# Substitutions at the interface of an antibody Fv and a BolA-like protein

The surface that this antibody Fv covers on its target, a BolA-like protein from saccharomyceta, runs from the face of a helix through a loop and onto a strand. It mixes nonpolar side chains with polar and basic ones, and it exposes backbone groups that can form hydrogen bonds.

Target sequence: MLKYNSVVKQLSKRLYSMSSQEQYIYDKITKQLNPKSLQVADISGGCGSMFSIQVSSEKFKGLSIVKQHKLVNEILKDDIGKWHGLQLKTSSKV

Starting design: VH: QVQLQESGPGLVKPSETLSLTCTVSGFSISDATWHWVRQAPGKGLEWLGVIDGSGNPYYNTPFTSRLTISVDTSKNQFSLKLSSVTAADTAVYYCARMYDMALDHWGQGTLVTVSS VL: EIVLTQSPDFQSVTPKEKVTITCRASQSLSIYLHWYQQKPDQSPKLLIKHVDTLESGIPSRFSGSGSGTDFTLTINSLEAEDAATYYCQQSNLLPNTFGQGTKLEIK

The two are predicted to dock like this:
Amino acid sequence: MLKYNSVVKQLSKRLYSMSSQEQYIYDKITKQLNPKSLQVADISGGCGSMFSIQVSSEKFKGLSIVKQHKLVNEILKDDIGKWHGLQLKTSSKV
Amino acid sequence: QVQLQESGPGLVKPSETLSLTCTVSGFSISDATWHWVRQAPGKGLEWLGVIDGSGNPYYNTPFTSRLTISVDTSKNQFSLKLSSVTAADTAVYYCARMYDMALDHWGQGTLVTVSS
Amino acid sequence: EIVLTQSPDFQSVTPKEKVTITCRASQSLSIYLHWYQQKPDQSPKLLIKHVDTLESGIPSRFSGSGSGTDFTLTINSLEAEDAATYYCQQSNLLPNTFGQGTKLEIK
Repeated sequence: MLKYNSVVKQLSKRLYSMSSQEQYIYDKITKQLNPKSLQVADISGGCGSMFSIQVSSEKFKGLSIVKQHKLVNEILKDDIGKWHGLQLKTSSKV
Repeated sequence: QVQLQESGPGLVKPSETLSLTCTVSGFSISDATWHWVRQAPGKGLEWLGVIDGSGNPYYNTPFTSRLTISVDTSKNQFSLKLSSVTAADTAVYYCARMYDMALDHWGQGTLVTVSS
Repeated sequence: EIVLTQSPDFQSVTPKEKVTITCRASQSLSIYLHWYQQKPDQSPKLLIKHVDTLESGIPSRFSGSGSGTDFTLTINSLEAEDAATYYCQQSNLLPNTFGQGTKLEIK
């Protein structure tokens, strides 16, 4: 039986640790890649214009690093047009 | 059909301000980032800075005290001002669109000569 | 700042031969490494984006490869019209940076 306070605390911790834009990106990648691990950080000082993304997913299996990055780029294609930069780190290891 | 066109004076006196405008057609300036790149005669490409459609700029380190980039969404234009120019600022100035993280459209370039 | 170093600075090549131009980054990059062609008195033109994606209208004799810190532009069977200066450029981080350029001449 899950503790109701523990569930509320985990939801609150998640919301506090990411901005709304970081959460939006996180959710978008999660939906498409079902990642084992995913970190999204605004590295522009909160301006929402530069991001660092680290993602590990089984969907990268059999793909070169360049193709793994292109998958992430394709997922974010409509978002990155307004960004100043993006750092990607991908892994097929789960 | 995206087109970029630089305009502005081709001759600027030392210590004055170089001012250029890039007019964008065939694409909304709000939907990409907009860059200035220059090339001194016989030299390579030098990235100057960028502005997004919301008016947030970033300037290359050597230019942070002299460079201003701005956007006018109502005219679908963005501009460059470089203050306190010297002969070292003589170059062809290009405006360019970055879309999908690559500079895929460039203006024709305009030569600006700094001469006393 | 990410420094991009191209090699060679210039190269004179016989038509129909294979040409390779390298770009080495001072730190590891994601796919946001691009190649541009600039002919005399012209604006730069995007040839290849994201390491190896050929832009529309660019001849298939051009290709890109590499990852991490080492990237290559290849021209398979050089044509006379390929005489130009070639630049790599990264948009991973601000400031964006260009390589110093590689001037390609036809023998």

Binder residues carry the prefix HC for the heavy chain or LC for the light chain, and numbered residues without a prefix belong to the target. Numbering is sequential along each chain and follows no antibody scheme. Every structure and outcome here comes from a predictive model, and nothing has been measured. Each trial modifies the current lead, the best design so far, and is compared with it.

## Trial 1: HC Ser30Tyr/LC Gln27Asn

HC Ser30, in CDR-H1, only grazes the target's Lys82, and LC Gln27, in CDR-L1, has no lasting contact. With tyrosine and asparagine in their places, predicted affinity is about the same, and the starting design remains the current lead. Neither new residue engages the target any further, and LC Ser30 loses contact with Leu88. Both substituted positions seem peripheral.

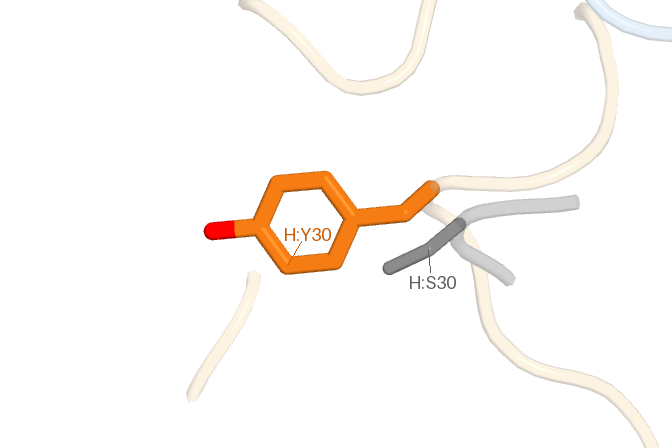
HC Ser30Tyr, with the old side chain gray and the new one orange; target residues, blue in close-ups, are too distant to appear here. Dashes in these pictures mark polar contacts in a single prediction; the text follows the consensus of the predictions, so the two can differ.

## Trial 2: HC Val50Thr

Threonine replaces HC Val50, a CDR-H2 residue resting against His84 in the target loop. Computed binding is essentially unchanged, and the substitution is not kept. Threonine still meets His84, while HC Asp52 loses its hydrogen bond to it; HC Thr33 gains contact with His84, and HC Met101 with Leu86. The similar shapes of valine and threonine probably explain the tolerance.

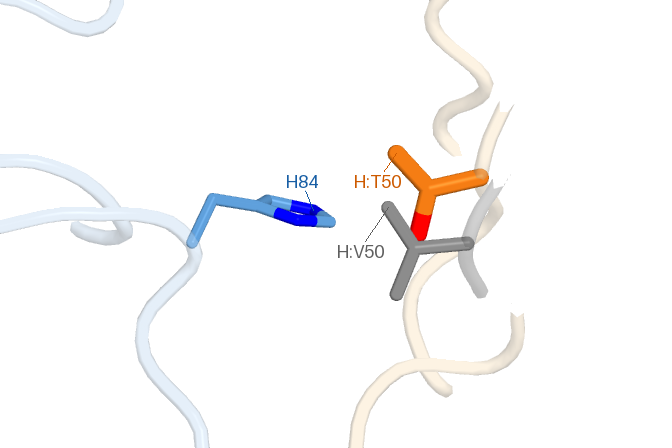
HC Val50Thr beside target His84.

## Trial 3: HC Asp100Lys

HC Asp100, in CDR-H3, forms a hydrogen bond with Asn73 on the target helix. The lysine variant comes out behind in the prediction. Lysine lies along Lys77 and Ile80 without that bond, and LC Ser30 parts from Leu88. The lost bond and the positive charge brought near Lys77 may both contribute.

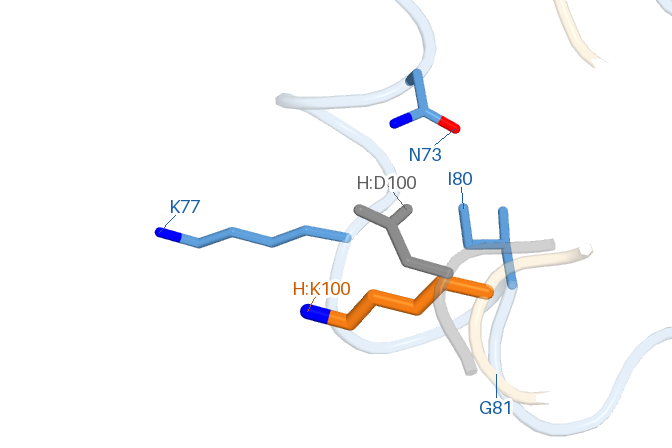
HC Asp100Lys with target Asn73, Lys77, Ile80 and Gly81.

## Trial 4: LC Ile31Glu

Glutamate replaces LC Ile31, which reaches from CDR-L1 to nestle among Val66, His69, Lys70 and Asn73 on the helix. Predicted affinity falls sharply. The variant cannot be placed reliably on the target, so its contacts are unknown. A plausible cause is the cost of stripping water from a carboxylate at a site that accommodates hydrocarbon.

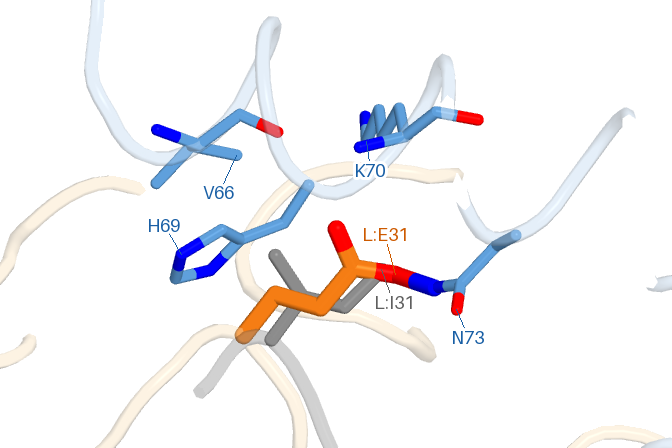
LC Ile31Glu with target Val66, His69, Lys70 and Asn73.

## Trial 5: HC Asp52Leu

HC Asp52, in CDR-H2, is hydrogen-bonded to His84. Changing it to leucine is predicted to destabilize the complex. Leucine touches Ser49 and His84, but its side chain cannot form a hydrogen bond, and LC Ser30 loses contact with Leu88. Nonpolar contact appears to be a poor exchange for a polar group here.

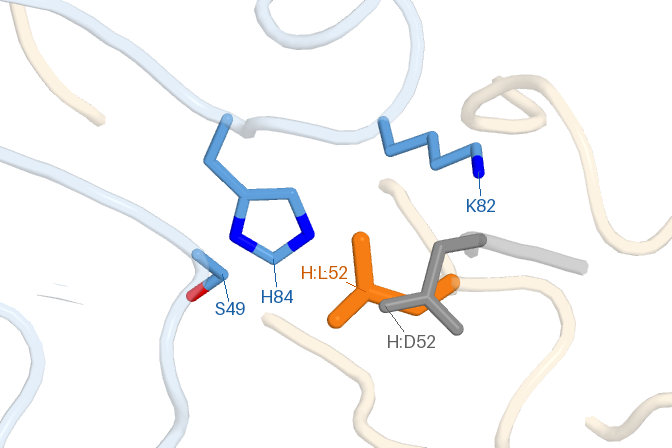
HC Asp52Leu with target Ser49, Lys82 and His84.

## Trial 6: LC Asp52Ser

Serine takes the place of LC Asp52, the CDR-L2 residue that forms a salt bridge with Lys70. Computed binding goes down steeply. Serine still makes a hydrogen bond to Lys70, and no other contact changes, which suggests that the value of this pairing lies in its opposite charges.

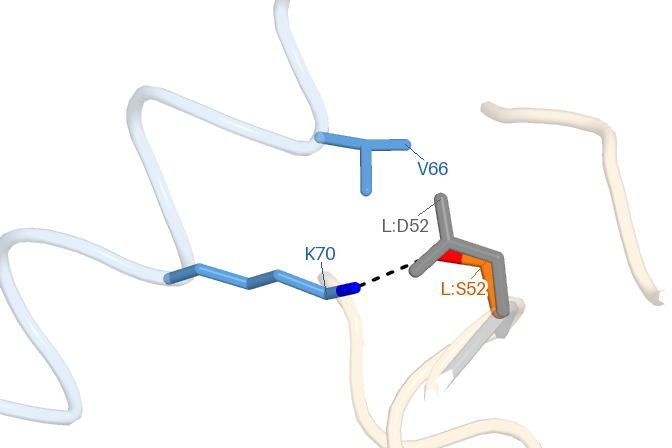
LC Asp52Ser near target Val66 and Lys70.

## Trial 7: LC Ile31His

LC Ile31, seated against Val66, His69, Lys70 and Asn73, becomes histidine. Predicted affinity is much lower. Histidine adds a hydrogen bond to Asn73 but no longer reaches Val66. Among other shifts, LC His50 gains a backbone hydrogen bond to Lys70, while the backbone bond between LC Asn92 and Leu86 disappears. Taken with the glutamate result, this suggests that the helix face prefers a branched, nonpolar side chain.

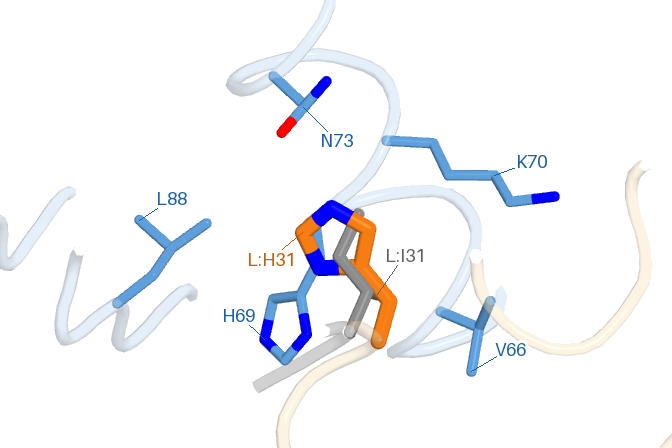
LC Ile31His with target Val66, His69, Lys70, Asn73 and Leu88.

## Trial 8: LC Asn96Asp

LC Asn96, in CDR-L3, makes only glancing contact with His84. The aspartate variant comes out far behind in the prediction. No dependable bound arrangement emerges, so contacts cannot explain the result. Since the two side chains are nearly the same size, the added charge or the loss of a hydrogen-bond donor may be responsible.

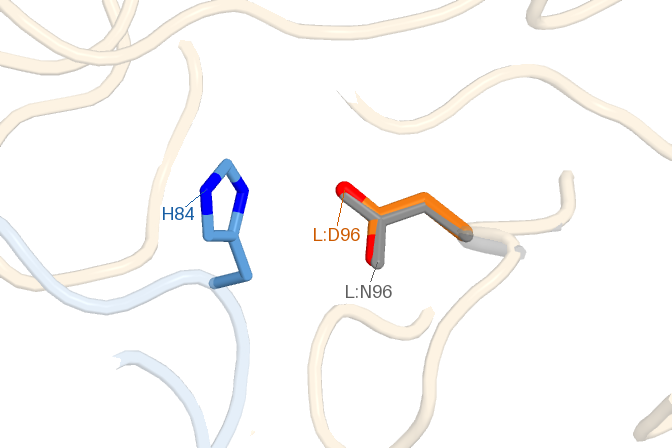
LC Asn96Asp near target His84, with the variant superimposed on the earlier design's pose.

## Trial 9: LC His50Glu

Glutamate replaces LC His50, a CDR-L2 residue that brushes Val66, Lys70 and Asn73. Predicted affinity falls. The new residue makes a backbone hydrogen bond to Lys70 but no salt bridge, and HC Asp100 loses its bond to Asn73. Another carboxylate may be unwelcome where LC Asp52 and HC Asp100 already face the helix.

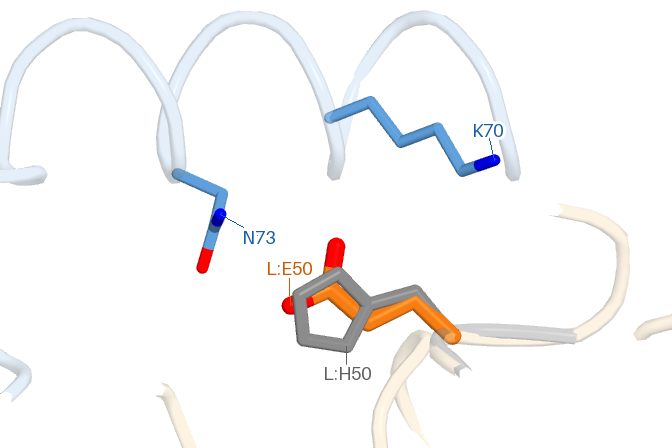
LC His50Glu with target Lys70 and Asn73, the old binder superimposed on the new pose.

## Trial 10: HC Val50Tyr

HC Val50, in contact with His84, becomes tyrosine. The substitution is predicted to destabilize the complex severely. Tyrosine touches His84 and forms a hydrogen bond with it, but HC Asp52 loses its own bond to that residue, HC Thr33 leaves Lys82, and LC Leu93 leaves Gln87. Because threonine is tolerated here, crowding by the ring is a likelier cause than polarity.

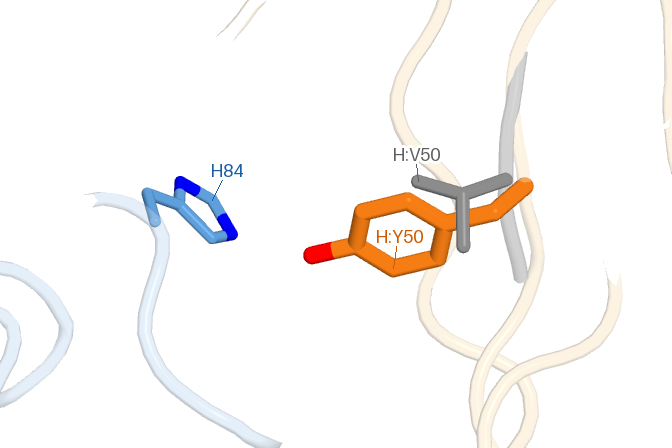
HC Val50Tyr beside target His84, the old binder superimposed on the new pose.

## Trial 11: HC Asp100Asn

HC Asp100, the hydrogen-bond partner of Asn73, is exchanged for asparagine. Predicted affinity rises, and this variant becomes the current lead.

The amide keeps the bond to Asn73. Elsewhere, HC Asp31 gains a salt bridge with Lys82, HC Asn56 a backbone hydrogen bond to His84, and LC Ser30 a hydrogen bond to His69, while some light-chain contacts with Leu86, Gln87 and Leu88 lapse. Unlike lysine, asparagine removes the negative charge while preserving size and hydrogen bonding, which may make it less costly to bury.

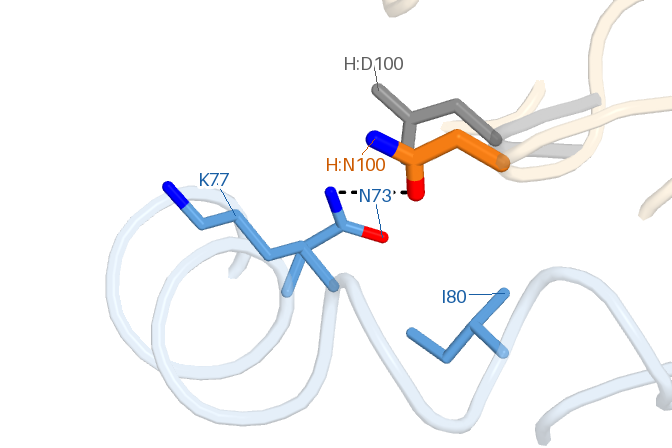
HC Asp100Asn with target Asn73, Lys77 and Ile80.

## Trial 12: HC Met98Leu

HC Met98, in CDR-H3, lies just within reach of Gly81. With leucine there, computed binding goes down. Leucine skims Gly81 and Trp83, and LC Leu93 regains Gln87, but backbone hydrogen bonds from HC Asn56 to His84 and from LC Asn92 to Gln87 are lost. The branched side chain may act indirectly, by shifting neighboring loops.

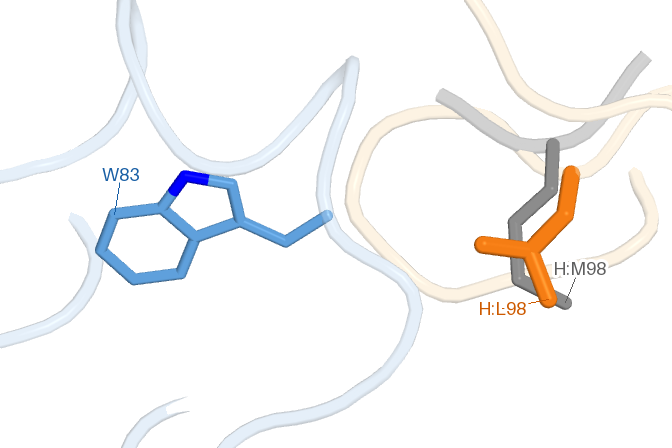
HC Met98Leu near target Trp83.

## Trial 13: HC Met101His

Histidine replaces HC Met101, the CDR-H3 residue lying against Ile80 and Gly85. Predicted affinity is lower. Histidine retains those contacts and adds a hydrogen bond to the Ile80 backbone, yet the salt bridge from HC Asp31 to Lys82 goes, as do the packing of LC Tyr32 against Asn73 and the bond from LC Asn92 to Gln87. A rigid polar ring probably suits this site less well than a nonpolar chain.

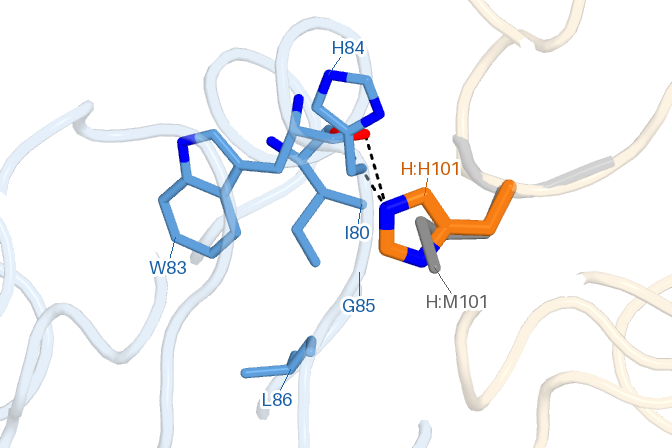
HC Met101His with target Ile80, Trp83, His84, Gly85 and Leu86.

## Trial 14: HC Ser30Gly/LC Asp52Asn

HC Ser30, at the fringe of Lys82, becomes glycine, and LC Asp52, salt-bridged to Lys70, becomes asparagine. The pair comes out far behind in the prediction. Glycine remains marginal, and asparagine offers Lys70 only a hydrogen bond; the salt bridge from HC Asp31 to Lys82 also disappears. The substitutions are not tested separately, but the result for LC Asp52Ser makes the missing charge the likelier cause.

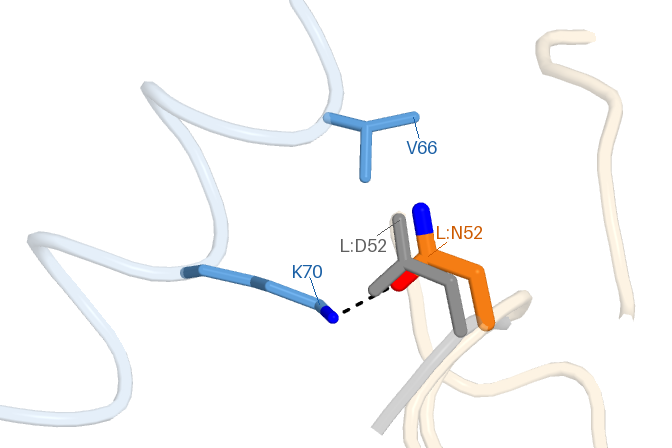
LC Asp52Asn near target Val66 and Lys70.

## Trial 15: HC Ser54Asn/LC Leu94Ser

Asparagine replaces HC Ser54, a CDR-H2 residue with no persistent contact, and serine replaces LC Leu94, which leans on His84 from CDR-L3. Computed binding goes up, and both substitutions join HC Asp100Asn in the current lead.

HC Asn54 stays clear of the target, whereas LC Ser94 touches Met50 and forms hydrogen bonds with the side chain and backbone of His84. HC Thr33 gains contact with Trp83 and His84, and HC Asn56 with Cys47. In exchange, HC Asp52 and HC Asn56 lose their hydrogen bonds to His84, and HC Asn100 its bond to Asn73. A small hydroxyl side chain satisfying the polar groups of His84 is a plausible explanation, though neither substitution is isolated.

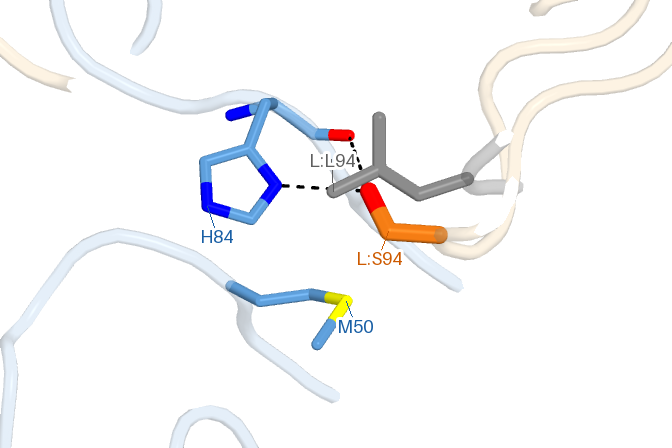
LC Leu94Ser with target Met50 and His84.

## Trial 16: LC Ser30Asn

In the current lead, LC Ser30 of CDR-L1 sits against His69 and Leu88 and forms a hydrogen bond with the Leu86 backbone. When it becomes asparagine, predicted affinity falls. Asparagine makes the same contacts, but LC Tyr32 loses touch with Leu88. The contacts explain little, although the larger side chain may crowd its neighbor.

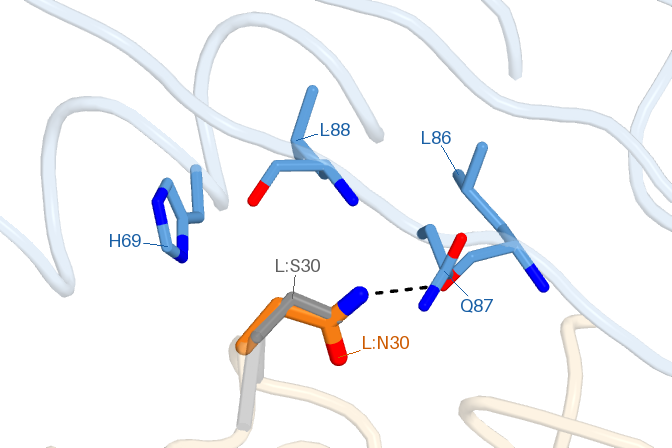
LC Ser30Asn with target His69, Leu86, Gln87 and Leu88.

## Trial 17: HC Asp52Leu

Leucine again replaces HC Asp52, which now has only faint contact with Cys47 and Ser49. The variant comes out behind in the prediction. Leucine settles against Ser49, and HC Tyr58 gains a hydrogen bond to the Ser44 backbone, but LC Ser94 loses its bond to the His84 backbone. Leucine is thus disfavored whether or not the aspartate bonds to His84, perhaps because it disturbs the polar surroundings of that residue.

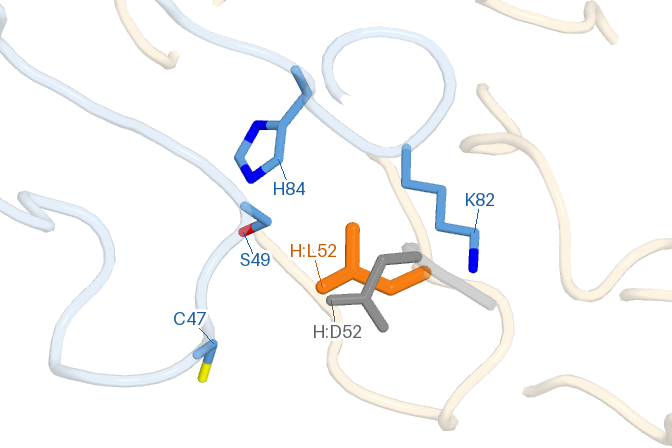
HC Asp52Leu with target Cys47, Ser49, Lys82 and His84.

## Trial 18: HC Met101Leu

HC Met101 now contacts Ile80, Trp83, Gly85 and Leu86. Leucine in its place is predicted to stabilize the complex and is carried into the current lead. It gives up Ile80 and lies along Trp83, His84, Gly85 and Leu86, while HC Thr33 gains a hydrogen bond to the Trp83 backbone. Unlike histidine, leucine keeps the site nonpolar, and its compact shape may fit the junction of loop and strand better than methionine does.

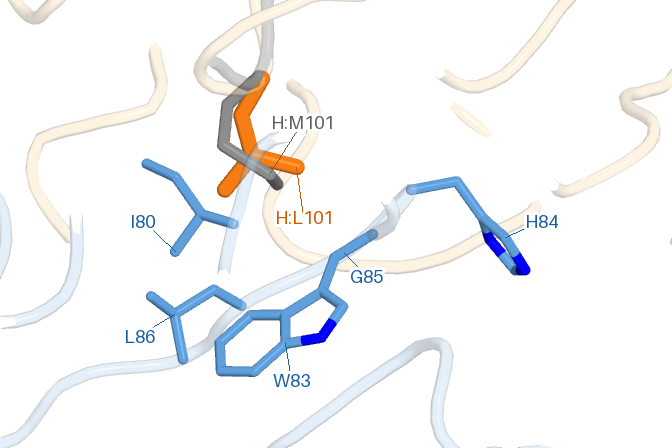
HC Met101Leu with target Ile80, Trp83, His84, Gly85 and Leu86.

## The final design: HC Ser54Asn/HC Asp100Asn/HC Met101Leu/LC Leu94Ser

The best design overall carries these four substitutions. Its predicted affinity is far higher than that of the starting design, and its interface is modelled with confidence.

Final sequence: VH: QVQLQESGPGLVKPSETLSLTCTVSGFSISDATWHWVRQAPGKGLEWLGVIDGNGNPYYNTPFTSRLTISVDTSKNQFSLKLSSVTAADTAVYYCARMYNLALDHWGQGTLVTVSS VL: EIVLTQSPDFQSVTPKEKVTITCRASQSLSIYLHWYQQKPDQSPKLLIKHVDTLESGIPSRFSGSGSGTDFTLTINSLEAEDAATYYCQQSNLSPNTFGQGTKLEIK

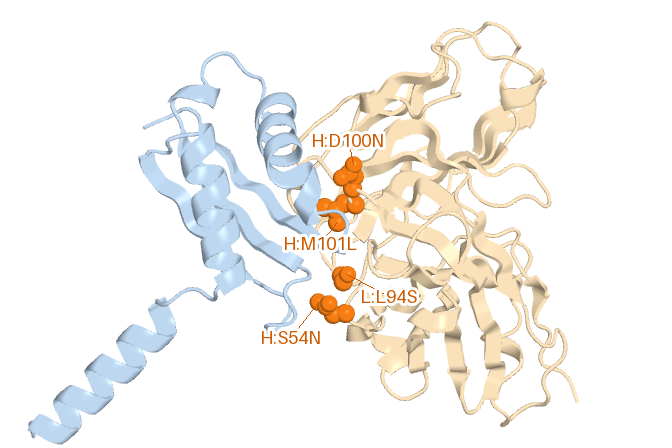
The whole final complex, with the target pale blue, the binder pale orange and the side chains that differ from the start shown as orange spheres.

## What this target wants from a binder

On the helix, the predictions favor a branched nonpolar side chain, LC Ile31, against Val66, His69, Lys70 and Asn73, and a negative charge, LC Asp52, opposite Lys70. A neutral hydrogen bond does not replace that salt bridge. Near Asn73 and Ile80, the neutral amide of HC Asn100 is preferred to aspartate or lysine.

Along the loop and strand, the predictions favor a compact nonpolar residue, HC Leu101, and small side chains around His84: valine or threonine at HC position 50 and probably the hydroxyl of LC Ser94, which is tested only alongside HC Asn54. The small LC Ser30 and the backbones of LC Ser91 and LC Asn92 form hydrogen bonds with the Leu86 backbone, while LC Tyr32 spans helix and strand.

The changes to avoid, by these predictions, are polar or charged replacements for LC Ile31, loss of the charge on LC Asp52, and new carboxylates at LC positions 50 and 96. Also disfavored are a bulky ring at HC position 50, a polar ring at HC position 101, a larger side chain at LC position 30, and leucine at HC positions 52 and 98. An added hydrogen bond does not by itself raise computed binding; the side chain that makes it must also suit the site in size and charge.